# Substitutions in an antibody Fv against a Mycobacteroides LGFP repeat-containing protein

The target was an LGFP repeat-containing protein from Mycobacteroides, possibly a single domain of it: MAKWNTLNDVQKKDLGAPYDNQKETLDRSGVYQQFDGGVLIYRNGEPVYFVWGKIRDTWNENQASQGKLGYPTADEVTESDGSFKSTFEHGTITFKVGDADAKVSLTN

The starting Fv, numbered sequentially along each chain, was: VH: EVQLVQSGAEVKKPGASVKVSCKASGYNFTFSYLHWVRQAPGQGLEWIGGIYFRHRGPIYRRKFQGRVTMTADTSTSTVYMELSSLRSEDTAVYYCARLLPFSHSYWGQGTLVTVSS VL: DVQVTQSPSSLSASVGDRVTITCRSSQSVNPELFGNTLSWYLHKPGKAPQLLIYEISNRASGVPDRFSGSGSGTDFTLTISSLQPEDFATYYCMQRRNSRLTFGQGTKVEIK

Folding the sequences together gives this model.
Amino acid sequence: MAKWNTLNDVQKKDLGAPYDNQKETLDRSGVYQQFDGGVLIYRNGEPVYFVWGKIRDTWNENQASQGKLGYPTADEVTESDGSFKSTFEHGTITFKVGDADAKVSLTN
Amino acid sequence: EVQLVQSGAEVKKPGASVKVSCKASGYNFTFSYLHWVRQAPGQGLEWIGGIYFRHRGPIYRRKFQGRVTMTADTSTSTVYMELSSLRSEDTAVYYCARLLPFSHSYWGQGTLVTVSS
Amino acid sequence: DVQVTQSPSSLSASVGDRVTITCRSSQSVNPELFGNTLSWYLHKPGKAPQLLIYEISNRASGVPDRFSGSGSGTDFTLTISSLQPEDFATYYCMQRRNSRLTFGQGTKVEIK
């Protein structure tokens, strides 16, 4: 788990308990590990990023790293309106607490 | 030792609301989901929703969306589930539970909510 | 929301019998997606539900080897190879899909 050891104590606490071992993605272009709070994942040669909760779930519905959005390219950020946004290779997912669903926006 | 202790039984009329509490001890409850599951008489287990305090709001089963609110109070390590617009079919035992994917599950003792005219 | 249906709803069997319970989901379980799996629980009156099988086919710690799980896609099976007196319970499959959980309606196993 080469990238796992770069996490600080706050990031480790945010993830909660791991529920599975580190695994390669289907096409073996990256590595991930699952936690009760979300997933850590990286494309080989790139930094590790977090994908959490509702955004992680929405990304799953789009086939996760193997789908139209691809791998995360940054950690989740909080937008000025209080919504959460995660950026992927080919788009973004935004979620506002209280909404039933997150919103997917693809970059052409 | 992980313990989940729930508030006592409730009797309500149709149209009212009920708020059930679940006090967690023996772990840091803000780092995992706490789920609510109910069992109506003669029925199976039904997931209502879950809350992961740290970074996300609650996730509700769509059937309950608009009638259920889950909140947490970190100062008392307590999670609350409020169900509104009660109907007779909401009569059930309500459990809070810590349901990890690969290890032992931890359940509260259950709270009977009875909805009758 | 995902719908999960178990069959049968109840059964009666003798000690030593092979028991099979099936579970069908309205949404495919893809173990290569995150937070997407199927588990089996045992529930006895007055006790907390107990995890038996996680990730389709893995026995949880302390679960006897007479319990086994199998399946893929939308169809899953719990098998008890030789029913024991302590196996009287209601059994639930539970699909975890993303952050959402769905229990089947349960299968009550009674001894003759």

Nothing was measured in the laboratory; all structures and effects on binding were computed predictions.

1. Under light-chain F34A, predicted binding to the target was worse. In the parent, Phe34 of CDR-L1 lay against target Tyr32, Gln34, Val39, Ile41, Trp59 and Ala64, and its backbone hydrogen-bonded to target Asn60. Alanine kept only the contact with Gln34, and the neighboring light-chain Glu32 and Leu33 lost contacts too. A methyl group was probably too small to cover this largely hydrophobic patch. The starting design remained the parent.

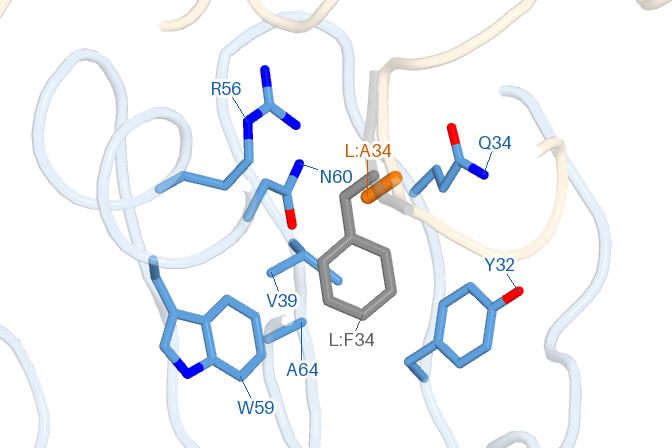
Light-chain F34A is shown with the old side chain in gray, the new one in orange, and target residues including Tyr32, Val39 and Trp59 in blue. These views use one predicted model apiece and draw its polar contacts as dashes; the text goes by what most predictions agree on, which may be fewer bonds.

2. Once light-chain E32H was introduced, binding was expected to increase relative to the parent. Both glutamate and histidine at this CDR-L1 position rested against target Leu26, while elsewhere heavy-chain Leu100 gained a contact with target Asp36. A mostly neutral ring may suit a leucine neighbor better than a charged carboxylate does, although the local contacts alone did not explain the gain. This candidate became the parent.

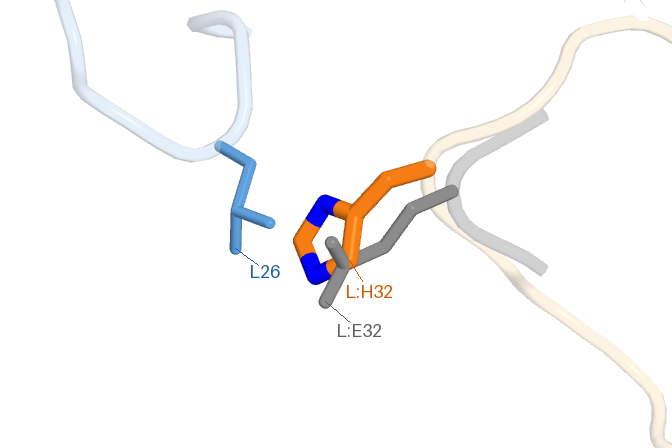
Light-chain E32H is shown beside target Leu26.

3. Light-chain N98Y probably left the binder holding the target far less tightly, according to the prediction. Asn98 in CDR-L3 had touched target Asp57 and hydrogen-bonded to Asn60 and Glu61, a polar stretch of helix well suited to a small amide. The tyrosine variant could not be placed reliably, so its contacts were unknown, and crowding by the larger ring was only a possible explanation. The parent kept Asn98.

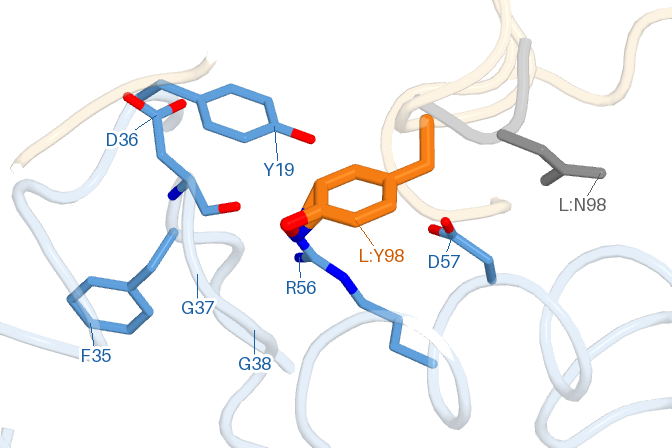
Light-chain N98Y is shown with target residues including Tyr19, Asp36, Arg56 and Asp57.

4. When heavy-chain R54Y/light-chain L33P was put into the binder, predicted affinity fell sharply. Arg54 in CDR-H2 had formed a salt bridge with target Glu76, whereas the uncharged tyrosine found no lasting partner. In CDR-L1, Leu33 had leaned on target Gln63, and proline met Ala64 instead. Heavy-chain Tyr52 gained a hydrogen bond to the backbone of target Gly37. The lost charge pair, a loop constrained by proline, or both could have been responsible. Neither substitution was kept.

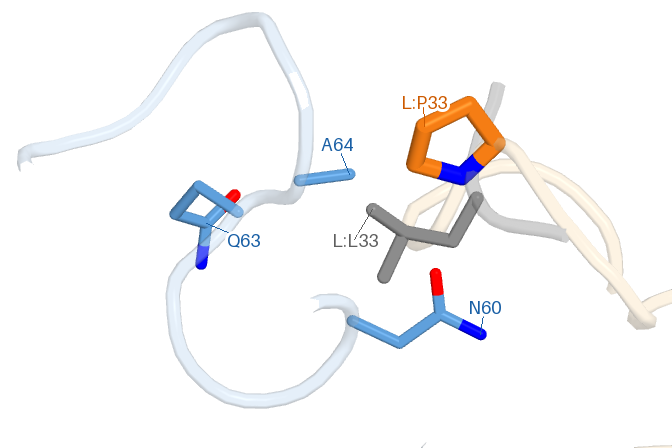
Light-chain L33P is shown with target Asn60, Gln63 and Ala64.

5. The modelled complex bearing light-chain G35Y was likely looser than that of the parent. Gly35 in CDR-L1 had made a backbone hydrogen bond to target Gln34. Tyrosine instead bonded to the backbone of target Phe35 and Asp36 and pressed against Arg56. The binder shifted, and heavy-chain Leu100 and Phe102 lost their respective contacts with target Asp36 and Asp20. Making room for a large ring apparently cost more than its new bonds returned, and glycine stayed.

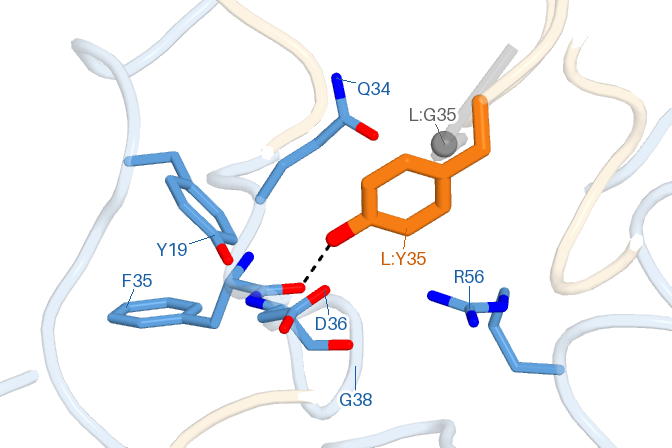
Light-chain G35Y is shown with target residues including Gln34, Phe35, Asp36 and Arg56.

6. The heavy-chain Y33L/light-chain F34P mutant was expected to bind more avidly than the parent. Tyr33 in CDR-H1 had contacted target Gly37 and made a backbone hydrogen bond to Asp36, whereas leucine only grazed Asp36. In CDR-L1, proline retained target Tyr32, Gln34 and Val39 and the backbone bond to Asn60, but gave up Arg56, Trp59 and Ala64. The gains lay elsewhere: heavy-chain Phe31 reached target Phe50 and formed a backbone hydrogen bond to Trp52, and heavy-chain Tyr52 met target Lys54. The heavy-chain loops may have settled more favorably, but this candidate alone could not assign credit to either substitution. Both passed into the new parent.

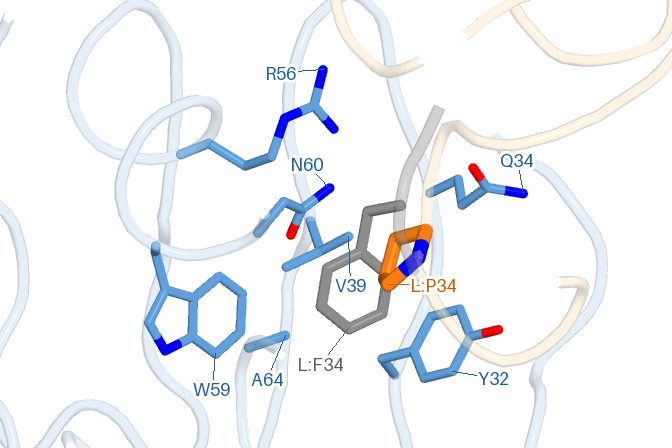
Light-chain F34P is shown with target residues including Tyr32, Gln34, Val39 and Asn60.

7. Under heavy-chain F31L, computed binding was worse. Phe31 in CDR-H1 had nestled against target Asp14, Phe50 and Trp52. Leucine still reached the aromatic residues, but lost Asp14 and the backbone hydrogen bond to Trp52. Hydrophobic character alone seemed insufficient, perhaps because a flat ring fitted its aromatic neighbors better than a branched side chain did. The parent was unchanged.

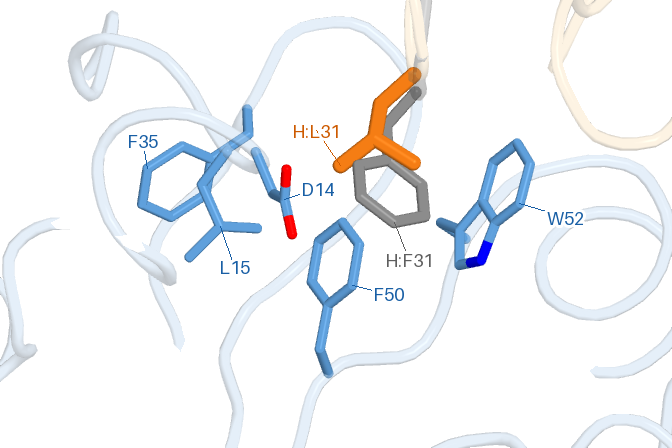
Heavy-chain F31L is shown with target residues including Asp14, Phe50 and Trp52.

8. Once heavy-chain H104R was introduced, binding was expected to stay about level with the parent. Neither histidine nor arginine at this CDR-H3 position made a persistent contact with the target. A longer, positively charged side chain presumably had little to offer without a partner, and little to disturb. His104 was retained.

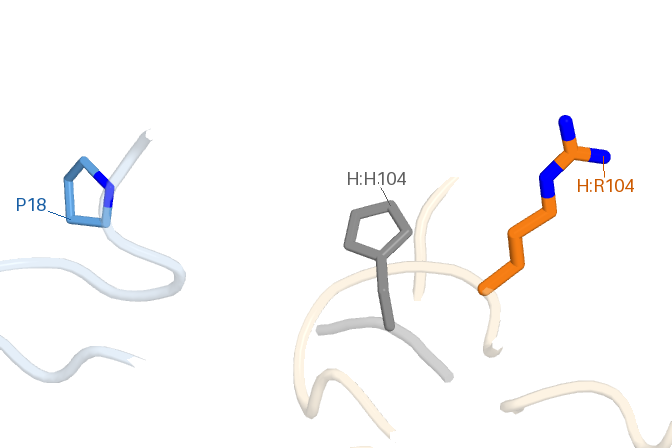
Heavy-chain H104R is shown with target Pro18.

9. Light-chain P34F probably left the binder gripping the target more tightly, by the prediction. The restored phenylalanine gave up proline's contact with target Gln34 but recovered Arg56, Trp59 and Ala64, while keeping Tyr32, Val39 and the backbone bond to Asn60. Hydrogen bonds rearranged elsewhere, with gains at heavy-chain Asn28 and Tyr52 and light-chain Asn98, and losses at heavy-chain Phe31 and light-chain Glu55. Fuller coverage of the hydrophobic patch was a plausible cause. This candidate became the parent. It differed from candidate 2 only by heavy-chain Y33L, which pointed to that substitution as the useful half of candidate 6.

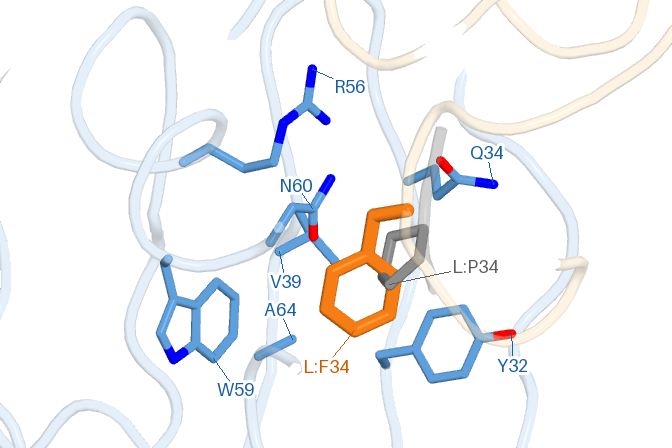
Light-chain P34F is shown with target residues including Tyr32, Arg56, Trp59 and Ala64.

10. When light-chain F34H was put into the binder, modelled affinity fell. Histidine preserved the contacts with target Tyr32, Val39 and Trp59 and the backbone bond to Asn60, but no longer reached Arg56 or Ala64. Heavy-chain Asn28, His55 and Arg56 also lost contacts. The smaller, more polar ring appeared to be an incomplete replacement for phenylalanine, so the parent stood.

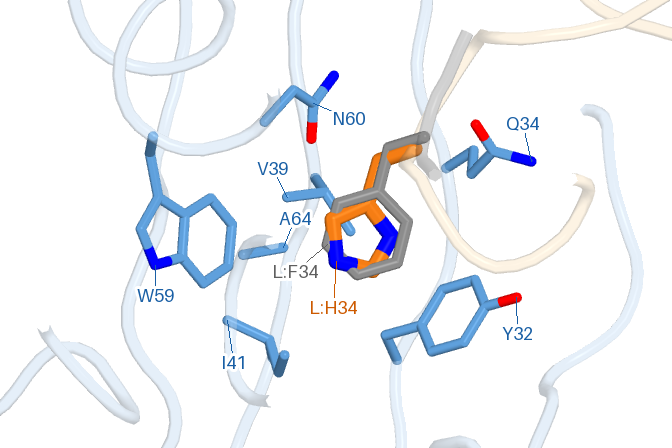
Light-chain F34H is shown with target residues including Tyr32, Val39, Trp59 and Asn60.

11. The computed complex bearing heavy-chain H55L was likely looser than that of the parent. His55 in CDR-H2 had been surrounded by target Trp52, Gly53, Lys54, Ile55, Glu76, Phe84 and Phe95, with hydrogen bonds to Glu76 and the backbone of Lys54. Leucine touched only Trp52 and Phe84. Nearby, heavy-chain Tyr52 lost its bonds to target Arg56 and Asp57, and a new salt bridge from heavy-chain Arg56 to target Glu76 did not compensate. Despite its aromatic lining, this site seemed to need a side chain that could also hydrogen-bond. His55 stayed.

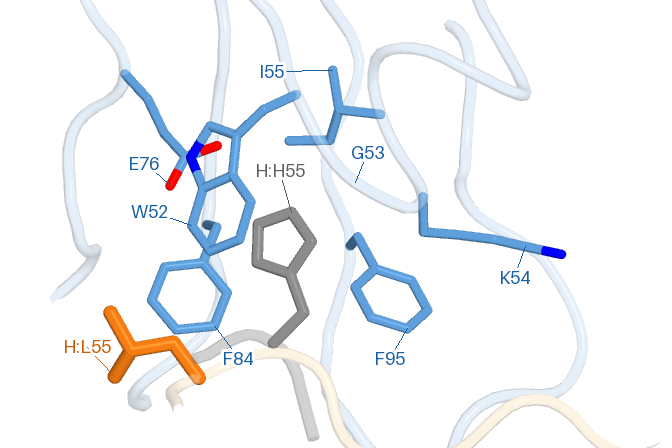
Heavy-chain H55L is shown with target residues including Trp52, Lys54, Glu76 and Phe84.

12. The heavy-chain F102V/S103L mutant was expected to bind far less avidly than the parent. Phe102 in CDR-H3 had spread across target Pro18, Tyr19, Asp20, Gln34 and Phe35, whereas valine reached only Tyr19. Ser103 had merely brushed target Pro18, and leucine did no more against Tyr19. Loss of the broad ring was the more obvious suspect, although the two substitutions were not tested separately. Both were discarded.

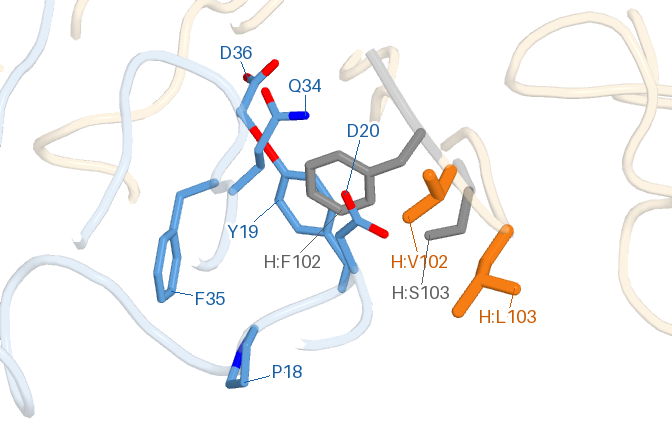
Heavy-chain F102V/S103L is shown with target residues including Pro18, Tyr19, Asp20 and Phe35.

13. Under heavy-chain F31L/light-chain F34I, predicted binding was much worse. In CDR-H1, leucine kept target Leu15 and Trp52 but exchanged Phe50 for Asp14. In CDR-L1, isoleucine lay against target Tyr32, Gln34, Trp59 and Asn60 and held the backbone bond, but lost Val39, Arg56 and Ala64. Each site had traded an aromatic ring for a smaller, branched side chain. F31L had already been unfavorable in an earlier parent, but the share due to each substitution here was unknown. Neither was carried forward.

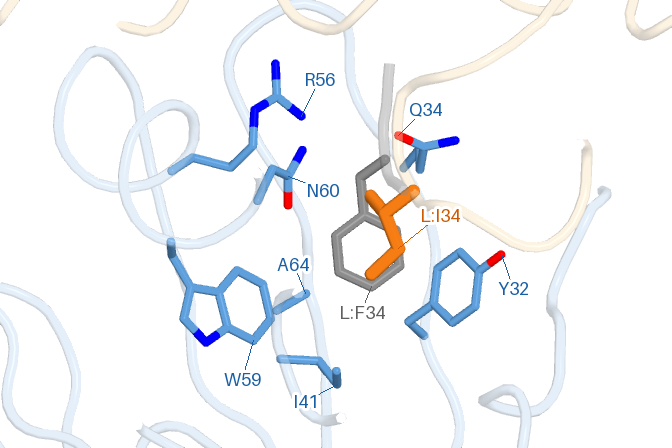
Light-chain F34I is shown with target residues including Tyr32, Gln34, Trp59 and Asn60.

14. Once light-chain F34N was introduced, binding was expected to decrease relative to the parent. Asparagine touched only target Asn60, without the backbone hydrogen bond or phenylalanine's hydrophobic contacts. Light-chain Leu33 picked up target Tyr32 and Ala64, but light-chain Gly35 lost its bond to target Gln34. A small polar amide presumably suited this patch poorly, and the neighboring leucine could only partly fill in. The parent kept Phe34.

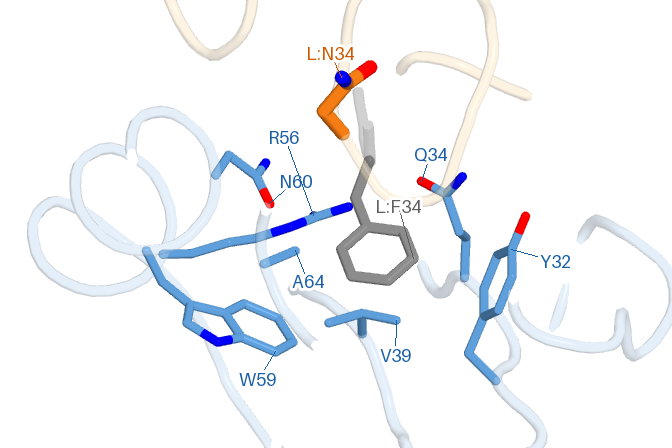
Light-chain F34N is shown with target residues including Tyr32, Trp59, Asn60 and Ala64.

15. Heavy-chain F102Y probably left the binder attached far less tightly, as modelled. Tyrosine kept the contact with target Tyr19 but lost Pro18, Asp20, Gln34 and Phe35, and heavy-chain Asn28 and Tyr52 lost hydrogen bonds as well. Since tyrosine adds only a hydroxyl, the site may have lacked either room or a bonding partner for that group, forcing the ring out of position. The substitution was not kept.

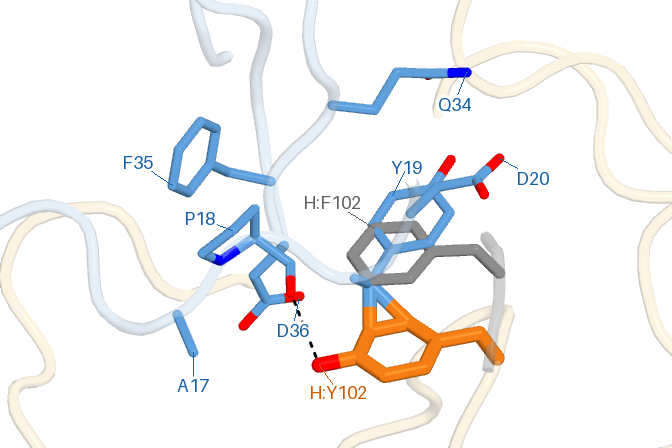
Heavy-chain F102Y is shown with target residues including Pro18, Tyr19, Gln34 and Phe35.

The best design overall was candidate 9, which carried heavy-chain Y33L/light-chain E32H and was predicted to bind far better than the start, with a confidently modelled interface. Its sequence was: VH: EVQLVQSGAEVKKPGASVKVSCKASGYNFTFSLLHWVRQAPGQGLEWIGGIYFRHRGPIYRRKFQGRVTMTADTSTSTVYMELSSLRSEDTAVYYCARLLPFSHSYWGQGTLVTVSS VL: DVQVTQSPSSLSASVGDRVTITCRSSQSVNPHLFGNTLSWYLHKPGKAPQLLIYEISNRASGVPDRFSGSGSGTDFTLTISSLQPEDFATYYCMQRRNSRLTFGQGTKVEIK

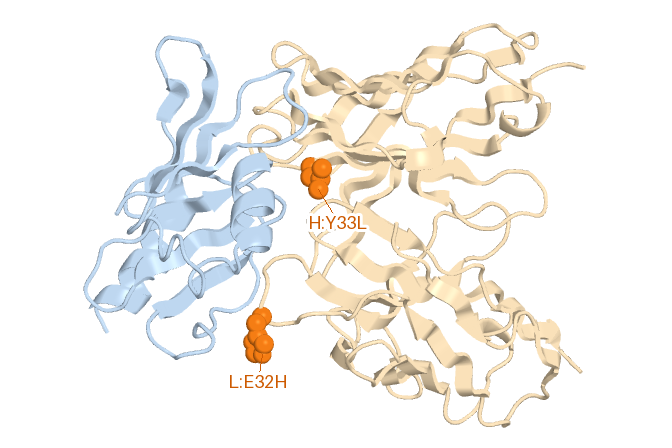
The whole final complex is shown with the target in pale blue, the binder in pale orange, and the side chains that differ from the start, heavy-chain Leu33 and light-chain His32, as orange spheres.

Against this target, the predictions favored a binder anchored by well-fitted rings. Light-chain position 34 did best with phenylalanine over target Tyr32, Val39, Trp59 and Ala64. Heavy-chain position 102 favored phenylalanine against target Pro18, Tyr19 and Phe35, as did heavy-chain position 31 beside target Phe50 and Trp52. Heavy-chain position 55 favored histidine, which combined packing with hydrogen bonds to target Lys54 and Glu76. Around these anchors, the preferred residues were a small amide at light-chain 98, facing target Asp57 and Asn60, and glycine at light-chain 35. Histidine was favored over glutamate at light-chain 32, and leucine over tyrosine at heavy-chain 33, where the benefit seemed indirect.

The predictions argued against replacing the anchoring phenylalanines with smaller or more polar residues, adding a hydroxyl at heavy-chain 102, putting leucine at heavy-chain 55, or placing bulky tyrosine at light-chain 35 or 98. Heavy-chain R54Y/light-chain L33P was also strongly disfavored, though it was judged only as a pair.